# Mutations at a nanobody–thioesterase interface

The binder covers a patch of β-strands and adjoining loops on a thioesterase from Actinomycetota. On this surface, valines and a phenylalanine lie alongside an arginine and a run of serines.

Target sequence: MVLVRRKLRRVREEQDRAPGRGSRSATPGHLPQTDARLMTVFDIEVAKRFKDLDPYDHVSNATFLDYVMEARVRVYRALGMYDRGVVGQVVVRQEINYLRPIRFSIEPLMTRTWFSHIGTSSFTMETQLIDEGQLAADAKSVMVCFDKVSSSSRPIPPEFRLLVEEHLEN

Starting nanobody (VHH) sequence: EVQLVESGGGVVQPGGSLRLSCVASRIDFRLDFVAWYRQTPGNQRDWLATIIGDWYTNYADSVKGRFTVSRDNAKNTVYLQMNSLRPEDTALYYCRDQVDDYWGQGTLVTVSS

Predicted complex (target, then binder):
Amino acid sequence: MVLVRRKLRRVREEQDRAPGRGSRSATPGHLPQTDARLMTVFDIEVAKRFKDLDPYDHVSNATFLDYVMEARVRVYRALGMYDRGVVGQVVVRQEINYLRPIRFSIEPLMTRTWFSHIGTSSFTMETQLIDEGQLAADAKSVMVCFDKVSSSSRPIPPEFRLLVEEHLEN
Amino acid sequence: EVQLVESGGGVVQPGGSLRLSCVASRIDFRLDFVAWYRQTPGNQRDWLATIIGDWYTNYADSVKGRFTVSRDNAKNTVYLQMNSLRPEDTALYYCRDQVDDYWGQGTLVTVSS
């Protein structure tokens, strides 16, 4: 387990850290007021499995990323992307902050996922792992639609773009 | 605004080598997914090589075995090592960011006897 030898930092006082890019790469203020009627944040329960534990009865860091991926796939399924022929995509960047351990319990892990950015060929999803009401991790995943034949990015398919745009959290 | 900047082009004899570099104009712009292209006058840009992260590379058949794409994450730089250069490799060489679709201005490579 290579949970970086450093302890996790408290992130609440780091309000300025989140917008380190400054531009708030999400579309500024142009989102319609109708977004208040649409679900832009997906709260999905993920079961903890006994096999997820390391010898110290904590969920391993590798398993945190598995929970993030499961949440992402469940969002795709909830949006009908699985049945719409969503073509290949690659995760080109994965960032995760480990804030608290996740311990085994009968209570499921809550995941909170949203789209935070959309480009021509790329989109960003953010996921919070919440264990028993406490934030245990936050993650950012950048995906790019990829055409393996041309070894190149491709534009987000129109149906998928529309779904992401309708659910873009700003 | 982000611009990609290629460098390392020049004149070289057949059989020689050059290493091209690709950097972004902003220090905070990550080059996670980059491809190299080349263009001769009057023709479209030809794809040469792609690199994604540290785990994926792929090459056009015309350069496979002679060209190698790589990255140095500490310098936020992507390279194209070109070996066994031939006169037909003479072209303007471009890097392209595939995440946000930015291009460089190109660097000229001339292979002449």

All structures and binding effects described here are computed rather than measured. Each mutant is built from, and compared with, the incumbent, the best design so far. Mutated residues always belong to the binder, and numbering is sequential along each chain rather than by an antibody scheme.

## p.Arg30Trp, p.Phe33Thr, p.Gln98His and p.Asp100Gln

In CDR1, Arg30 lies against target Arg93, and Phe33 against target Val92, Val144, Phe146, Ser152 and Ser153. In CDR3, Gln98 hydrogen-bonds to target Ser153, and Asp100 grazes target Ser122. With these mutations included, the binder is predicted to fall far short of the incumbent. No reliable pose emerges, and no single mutation can be blamed.

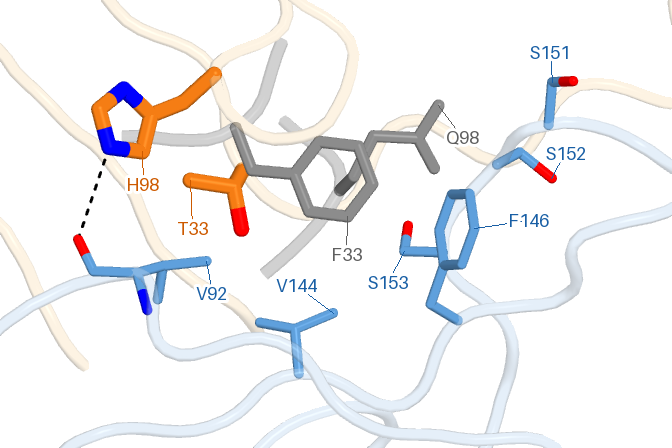
Mutations p.Phe33Thr and p.Gln98His, with old side chains gray, new ones orange, and target residues, including Phe146 and Ser153, blue. The close-ups each come from a single predicted structure, whose polar contacts are dashed; a bond that most other predictions lack is treated as absent in the text.

## p.Phe33Gly, p.Thr50Pro, p.Tyr56Phe and p.Asp100Ser

Phe33 and Asp100 now change alongside CDR2 residues Thr50 and Tyr56, both hydrogen-bonded to target Ser151. Predicted affinity stands far below the incumbent's. The binding geometry is uncertain, but losing a ring and both hydroxyls plausibly weakens packing and hydrogen bonding together.

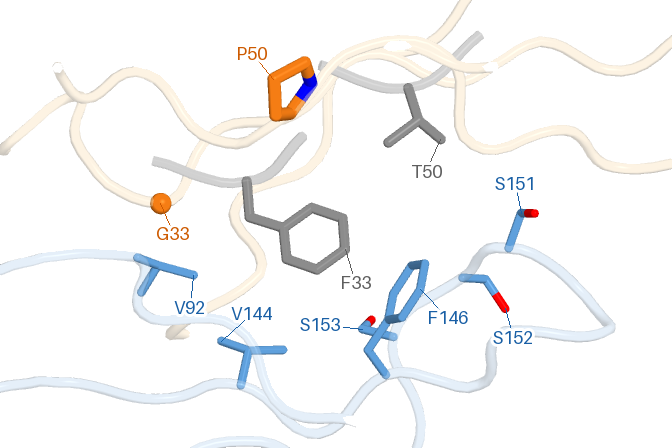
Mutations p.Phe33Gly and p.Thr50Pro beside target Val92, Phe146 and Ser151.

## p.Phe33Thr and p.Gln98His

Phe33 and Gln98 both touch target Ser152 and Ser153. Under this pair of mutations, computed affinity moves sharply downward. No dependable structure results, though threonine may be too small and polar for the hydrophobic patch.

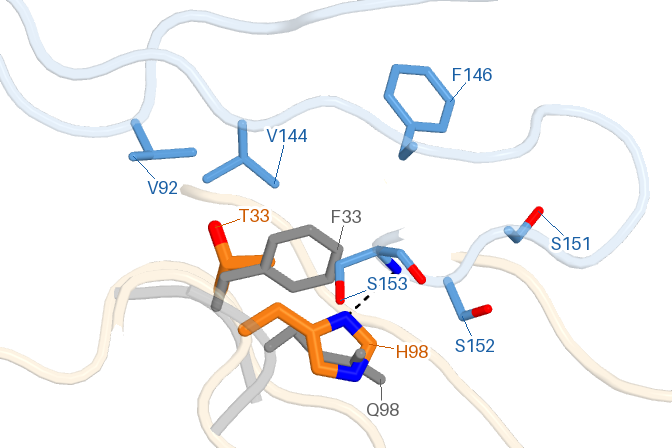
Mutations p.Gln98His and p.Phe33Thr near target Val144, Ser152 and Ser153.

## p.Arg30Tyr, p.Asp32Glu, p.Phe33Ala and p.Val99Pro

Arg30 touches target Arg93, with which Asp32 forms a salt bridge, while Phe33 and Val99 share target Val144. Carrying these mutations, the binder is expected to underperform the incumbent badly. Its placement is unresolved. Alanine may cover too little surface, and proline lacks a backbone hydrogen-bond donor.

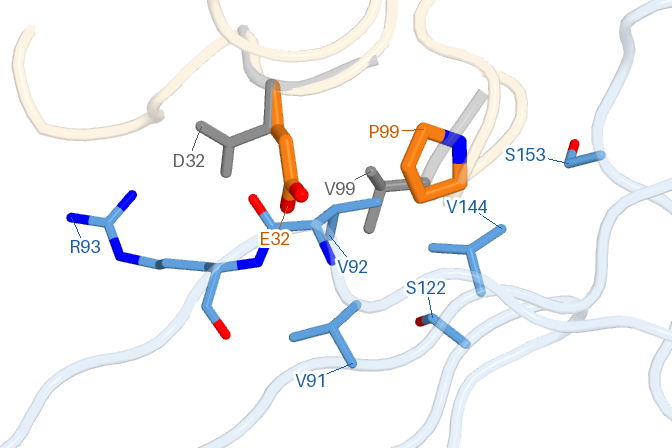
Mutations p.Asp32Glu and p.Val99Pro, overlaid on the incumbent's pose, with target Arg93, Ser122 and Val144.

## p.Tyr56Asp and p.Asn58Tyr

In CDR2, Tyr56 rests on target Phe146 and, like Asn58, hydrogen-bonds to target Ser151. Modelled affinity after these mutations stands far below that of the incumbent. New contacts cannot be assigned, but aspartate seems a poor substitute for an aromatic ring.

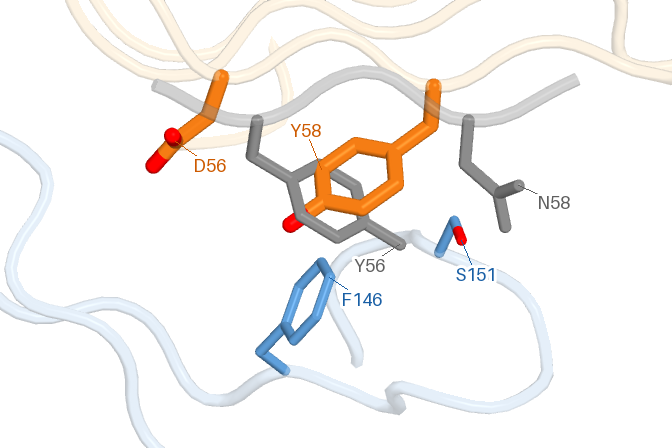
Mutations p.Asn58Tyr and p.Tyr56Asp beside target Phe146 and Ser151.

## p.Phe33Leu and p.Ile52Phe

Phe33 and CDR2 residue Ile52 both contact target Phe146. Under these mutations, predicted affinity moves downward. Leu33 touches target Val144 and Phe146, whereas Phe52 meets target Val92. Binder Asp32, Thr50 and Tyr56 lose packing contacts, suggesting that the reshaped pair unsettles its neighbours.

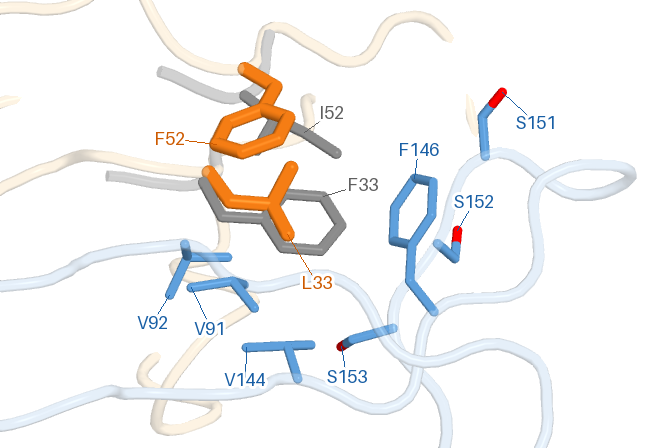
Mutations p.Phe33Leu and p.Ile52Phe with target Val92, Val144 and Phe146.

## p.Val99Asp

Val99 sits against target Val144, and its backbone hydrogen-bonds to target Ser122. With p.Val99Asp included, the binder is predicted to trail the incumbent by a wide margin. No convincing complex forms, perhaps because burying a carboxylate against valine is costly.

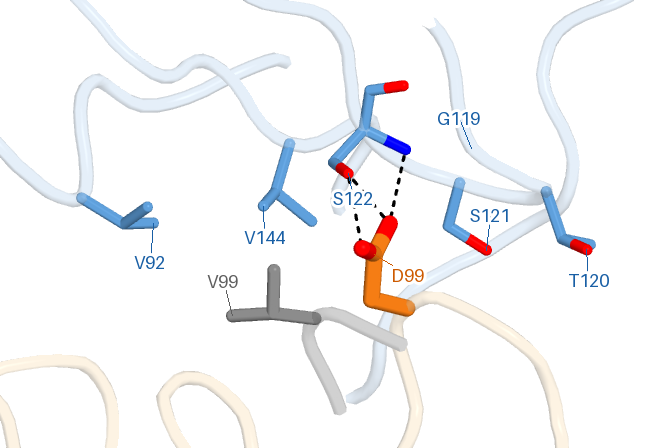
Mutation p.Val99Asp near target Ser122 and Val144.

## p.Asp32Val and p.Phe33Gln

Asp32 pairs with target Arg93, and Phe33 covers the hydrophobic patch. Computed affinity after these mutations lies far beneath the incumbent's. The pose is doubtful, and either the missing charge or the polar glutamine could be responsible.

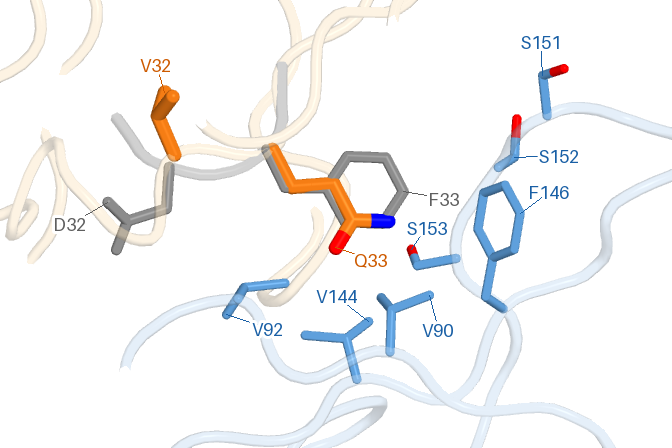
Mutations p.Phe33Gln and p.Asp32Val, overlaid on the incumbent's pose, with target Val92 and Phe146.

## p.Phe33Leu

Phe33 spans target Val92, Val144, Phe146, Ser152 and Ser153. Under p.Phe33Leu alone, predicted affinity moves upward, and this mutant becomes the incumbent. Leu33 keeps the hydrophobic contacts but leaves the serines. Binder Thr50 gains packing against target Phe146, while the side chains of binder Gln98 and target Ser153 lose their hydrogen bond. Leucine apparently covers the patch well, which implicates p.Ile52Phe in the earlier decline.

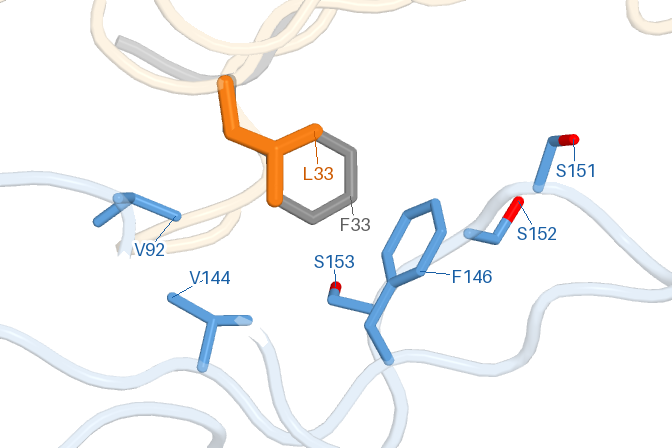
Mutation p.Phe33Leu with target Val92, Val144 and Phe146.

## p.Gln98His

Gln98 leans on target Ser152 and hydrogen-bonds to target Ser153. With p.Gln98His added, the binder is expected to underperform the Leu33 incumbent severely. No trustworthy pose is available, but in this background histidine may fail to reproduce glutamine's bonding geometry.

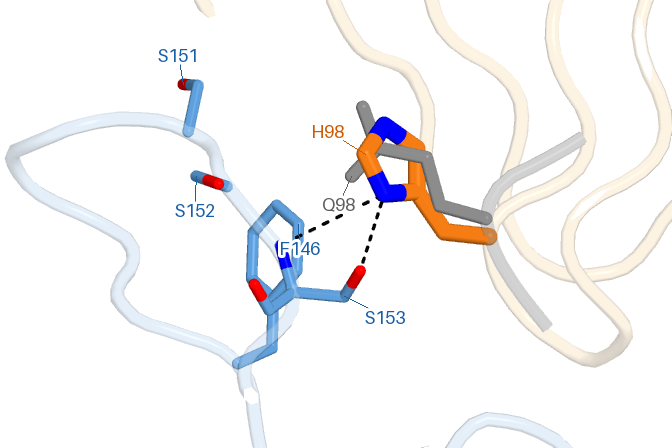
Mutation p.Gln98His beside target Ser152 and Ser153.

## p.Ile52Glu

In the incumbent, Ile52 bridges target Val92 and Phe146. Modelled affinity after p.Ile52Glu stands far lower. The arrangement is unresolved, although a charge probably suits these nonpolar partners poorly.

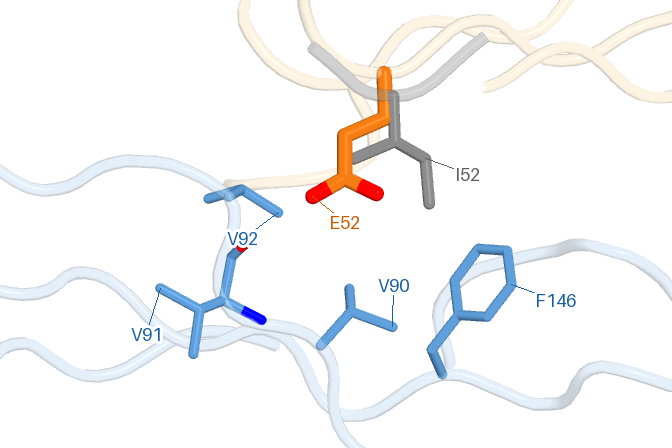
Mutation p.Ile52Glu near target Val92 and Phe146.

## p.Leu33Gly

Leu33 contacts target Val92, Val144 and Phe146. Under p.Leu33Gly, computed affinity drops steeply. The binder cannot be placed reliably, and removing the side chain probably leaves a gap over the hydrophobic patch.

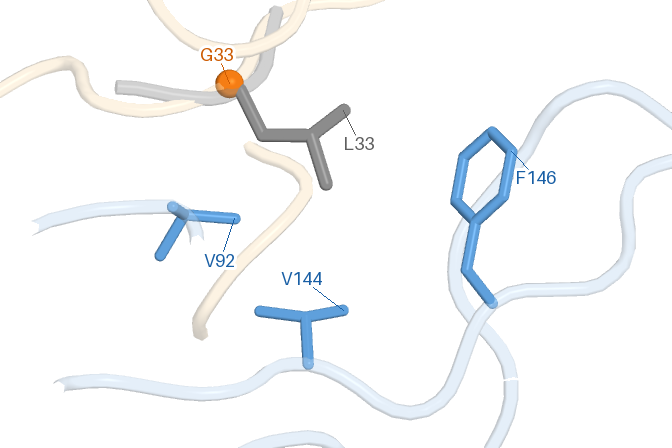
Mutation p.Leu33Gly with target Val92, Val144 and Phe146.

## p.Asp32Gln, p.Leu33Lys, p.Trp55Met and p.Val99Leu

Asp32 pairs with target Arg93, Leu33 and Val99 touch target Val144, and Trp55 in CDR2 brushes target Val91. With these mutations present, the binder is predicted to lag far behind the incumbent. Its contacts are uncertain, but neutralizing Asp32 and placing lysine on the hydrophobic patch are both plausible costs.

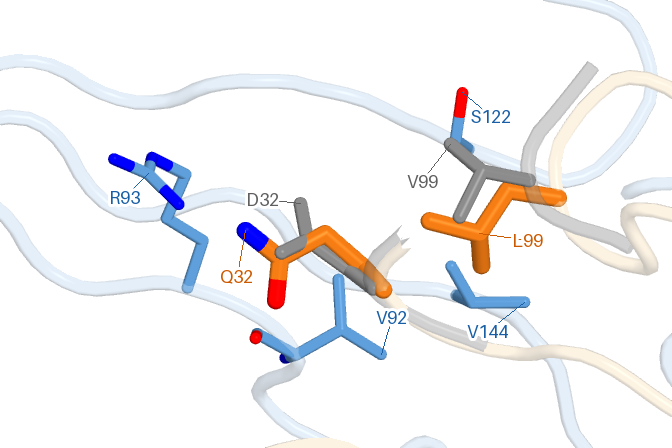
Mutations p.Val99Leu and p.Asp32Gln, overlaid on the incumbent's pose, with target Arg93 and Val144.

## p.Asp100Met

Asp100 makes only glancing contact with target Ser122. Predicted affinity after p.Asp100Met stands below that of the incumbent. Met100 gains packing against target His117, so the contacts do not explain the decline. The lost negative charge may matter.

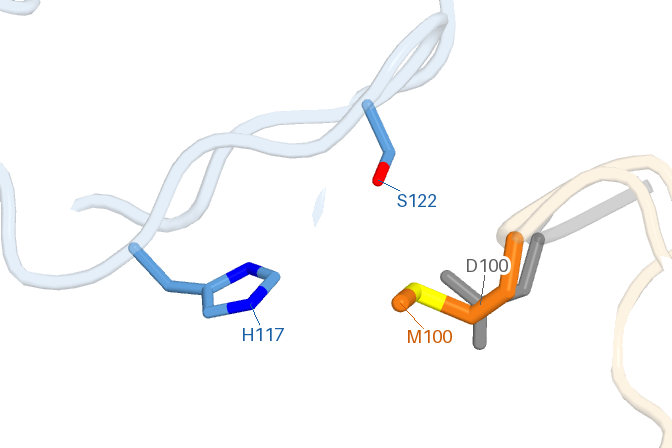
Mutation p.Asp100Met beside target His117 and Ser122.

## p.Thr50His

Thr50 touches target Phe146 and hydrogen-bonds to the backbone of target Ser151. Under p.Thr50His, modelled affinity moves downward. His50 keeps these interactions and presses against target Ser151, and binder Arg96 gains a hydrogen bond to target Ser152. However, binder Ile52 and Tyr56 leave target Phe146, and Tyr56 loses its bond to target Ser151, suggesting that the larger ring crowds CDR2.

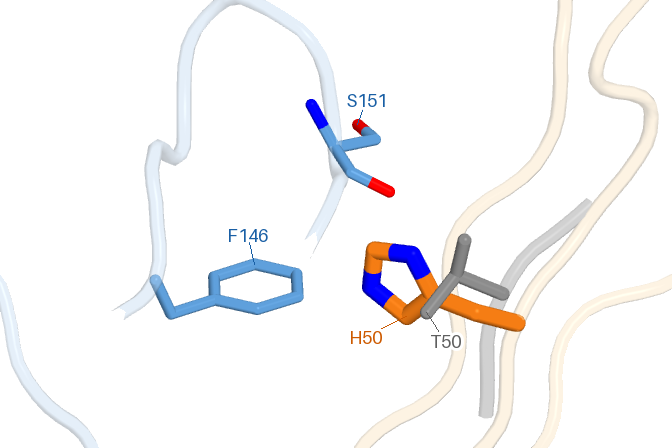
Mutation p.Thr50His near target Phe146 and Ser151.

## p.Phe29Tyr, p.Leu33Phe, p.Gly53Asn and p.Gln98Val

Phe29 in CDR1 and Gly53 in CDR2 lack persistent target contacts, whereas Leu33 covers the hydrophobic patch and Gln98 bonds to target Ser153. With this set included, the binder is expected to bind far more weakly than the incumbent. No clear pose emerges. Valine's lack of a hydrogen-bonding side chain is one possible cause.

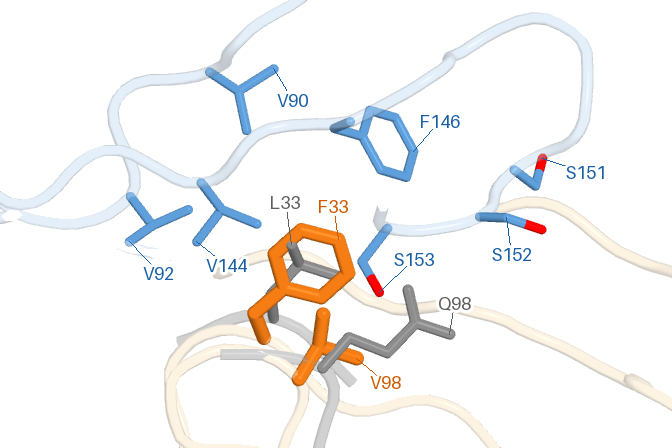
Mutations p.Leu33Phe and p.Gln98Val with target Phe146, Ser152 and Ser153.

## p.Gly53Asn and p.Asp100Glu

Gly53 has no lasting partner, and Asp100 only skims target Ser122. Predicted affinity after these mutations stands above the incumbent's, and both are carried forward. Asn53 hydrogen-bonds to the backbone of target Val92, and Glu100 packs against and hydrogen-bonds to target His117. Binder Trp55 gains target Val90, while binder Ile52 leaves target Val92. Longer polar side chains seem to reach new partners, although neither mutation is tested alone.

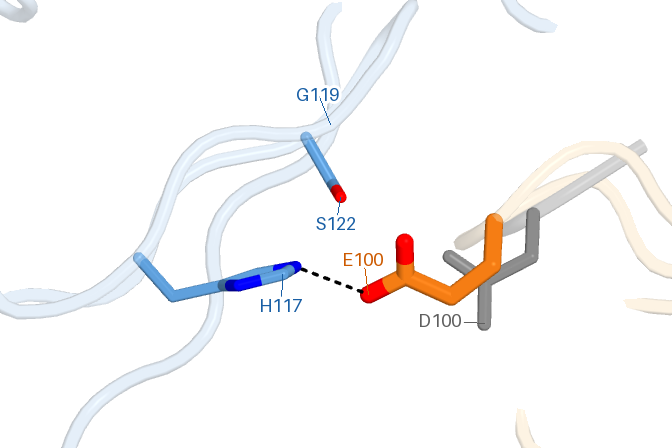
Mutation p.Asp100Glu beside target His117, Gly119 and Ser122.

## p.Arg30Tyr, p.Leu33Phe, p.Thr57Leu and p.Gln98His

Arg30 lies against the like-charged target Arg93, Leu33 covers the hydrophobic patch, Thr57 in CDR2 has no stable target contact, and Gln98 engages target Ser152 and Ser153. With these mutations included, the binder is predicted to outbind the incumbent, and replaces it.

Tyr30 stays against target Arg93, presumably without the repulsion. Phe33 regains target Ser152 and Ser153, and Leu57 remains unengaged. His98 touches both serines and hydrogen-bonds to target Ser153, as binder Asp101 now does, while binder Tyr56 adds packing against target Ser151. Since p.Gln98His alone is strongly unfavorable in the earlier Leu33 design, its effect appears to depend on context, possibly on Phe33. No single mutation can be credited.

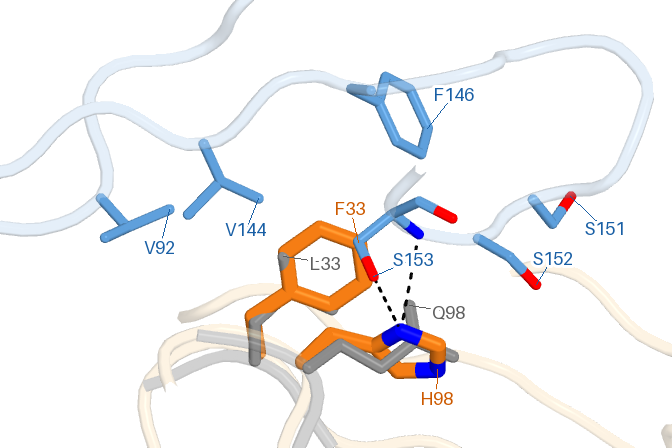
Mutations p.Gln98His and p.Leu33Phe with target Phe146, Ser152 and Ser153.

## The combination of p.Arg30Tyr, p.Gly53Asn, p.Thr57Leu, p.Gln98His and p.Asp100Glu

This last mutant, with position 33 restored to phenylalanine, is the best design overall. Its predicted binding is far better than that of the starting nanobody, and its interface is modelled with moderate confidence.

Final sequence: EVQLVESGGGVVQPGGSLRLSCVASRIDFYLDFVAWYRQTPGNQRDWLATIINDWYLNYADSVKGRFTVSRDNAKNTVYLQMNSLRPEDTALYYCRDHVEDYWGQGTLVTVSS

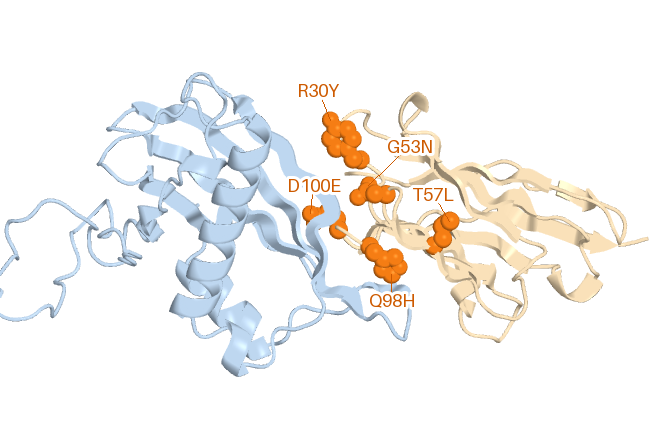
The final complex, with the target pale blue, the binder pale orange, and side chains that differ from the start as orange spheres.

The predictions favor a hydrophobic centre over target Val92, Val144 and Phe146, supplied by binder Phe33 or Leu33 together with Ile52 and Val99. Around it they favor polar partners: binder Asp32 for target Arg93, binder Thr50, Tyr56 and Asn58 for target Ser151, and binder Gln98, or His98 in a suitable background, for target Ser153. In combination, they also favor an uncharged aromatic at binder position 30, asparagine at 53 to reach the target backbone, and glutamate at 100 to reach target His117.

They disfavor acidic residues at binder positions 52 and 99, larger rings at 50 and 52, methionine at 100, and glycine at 33, where other small or polar residues also appear only in losing combinations. New contacts seem most useful when they leave the packing around target Phe146 largely intact.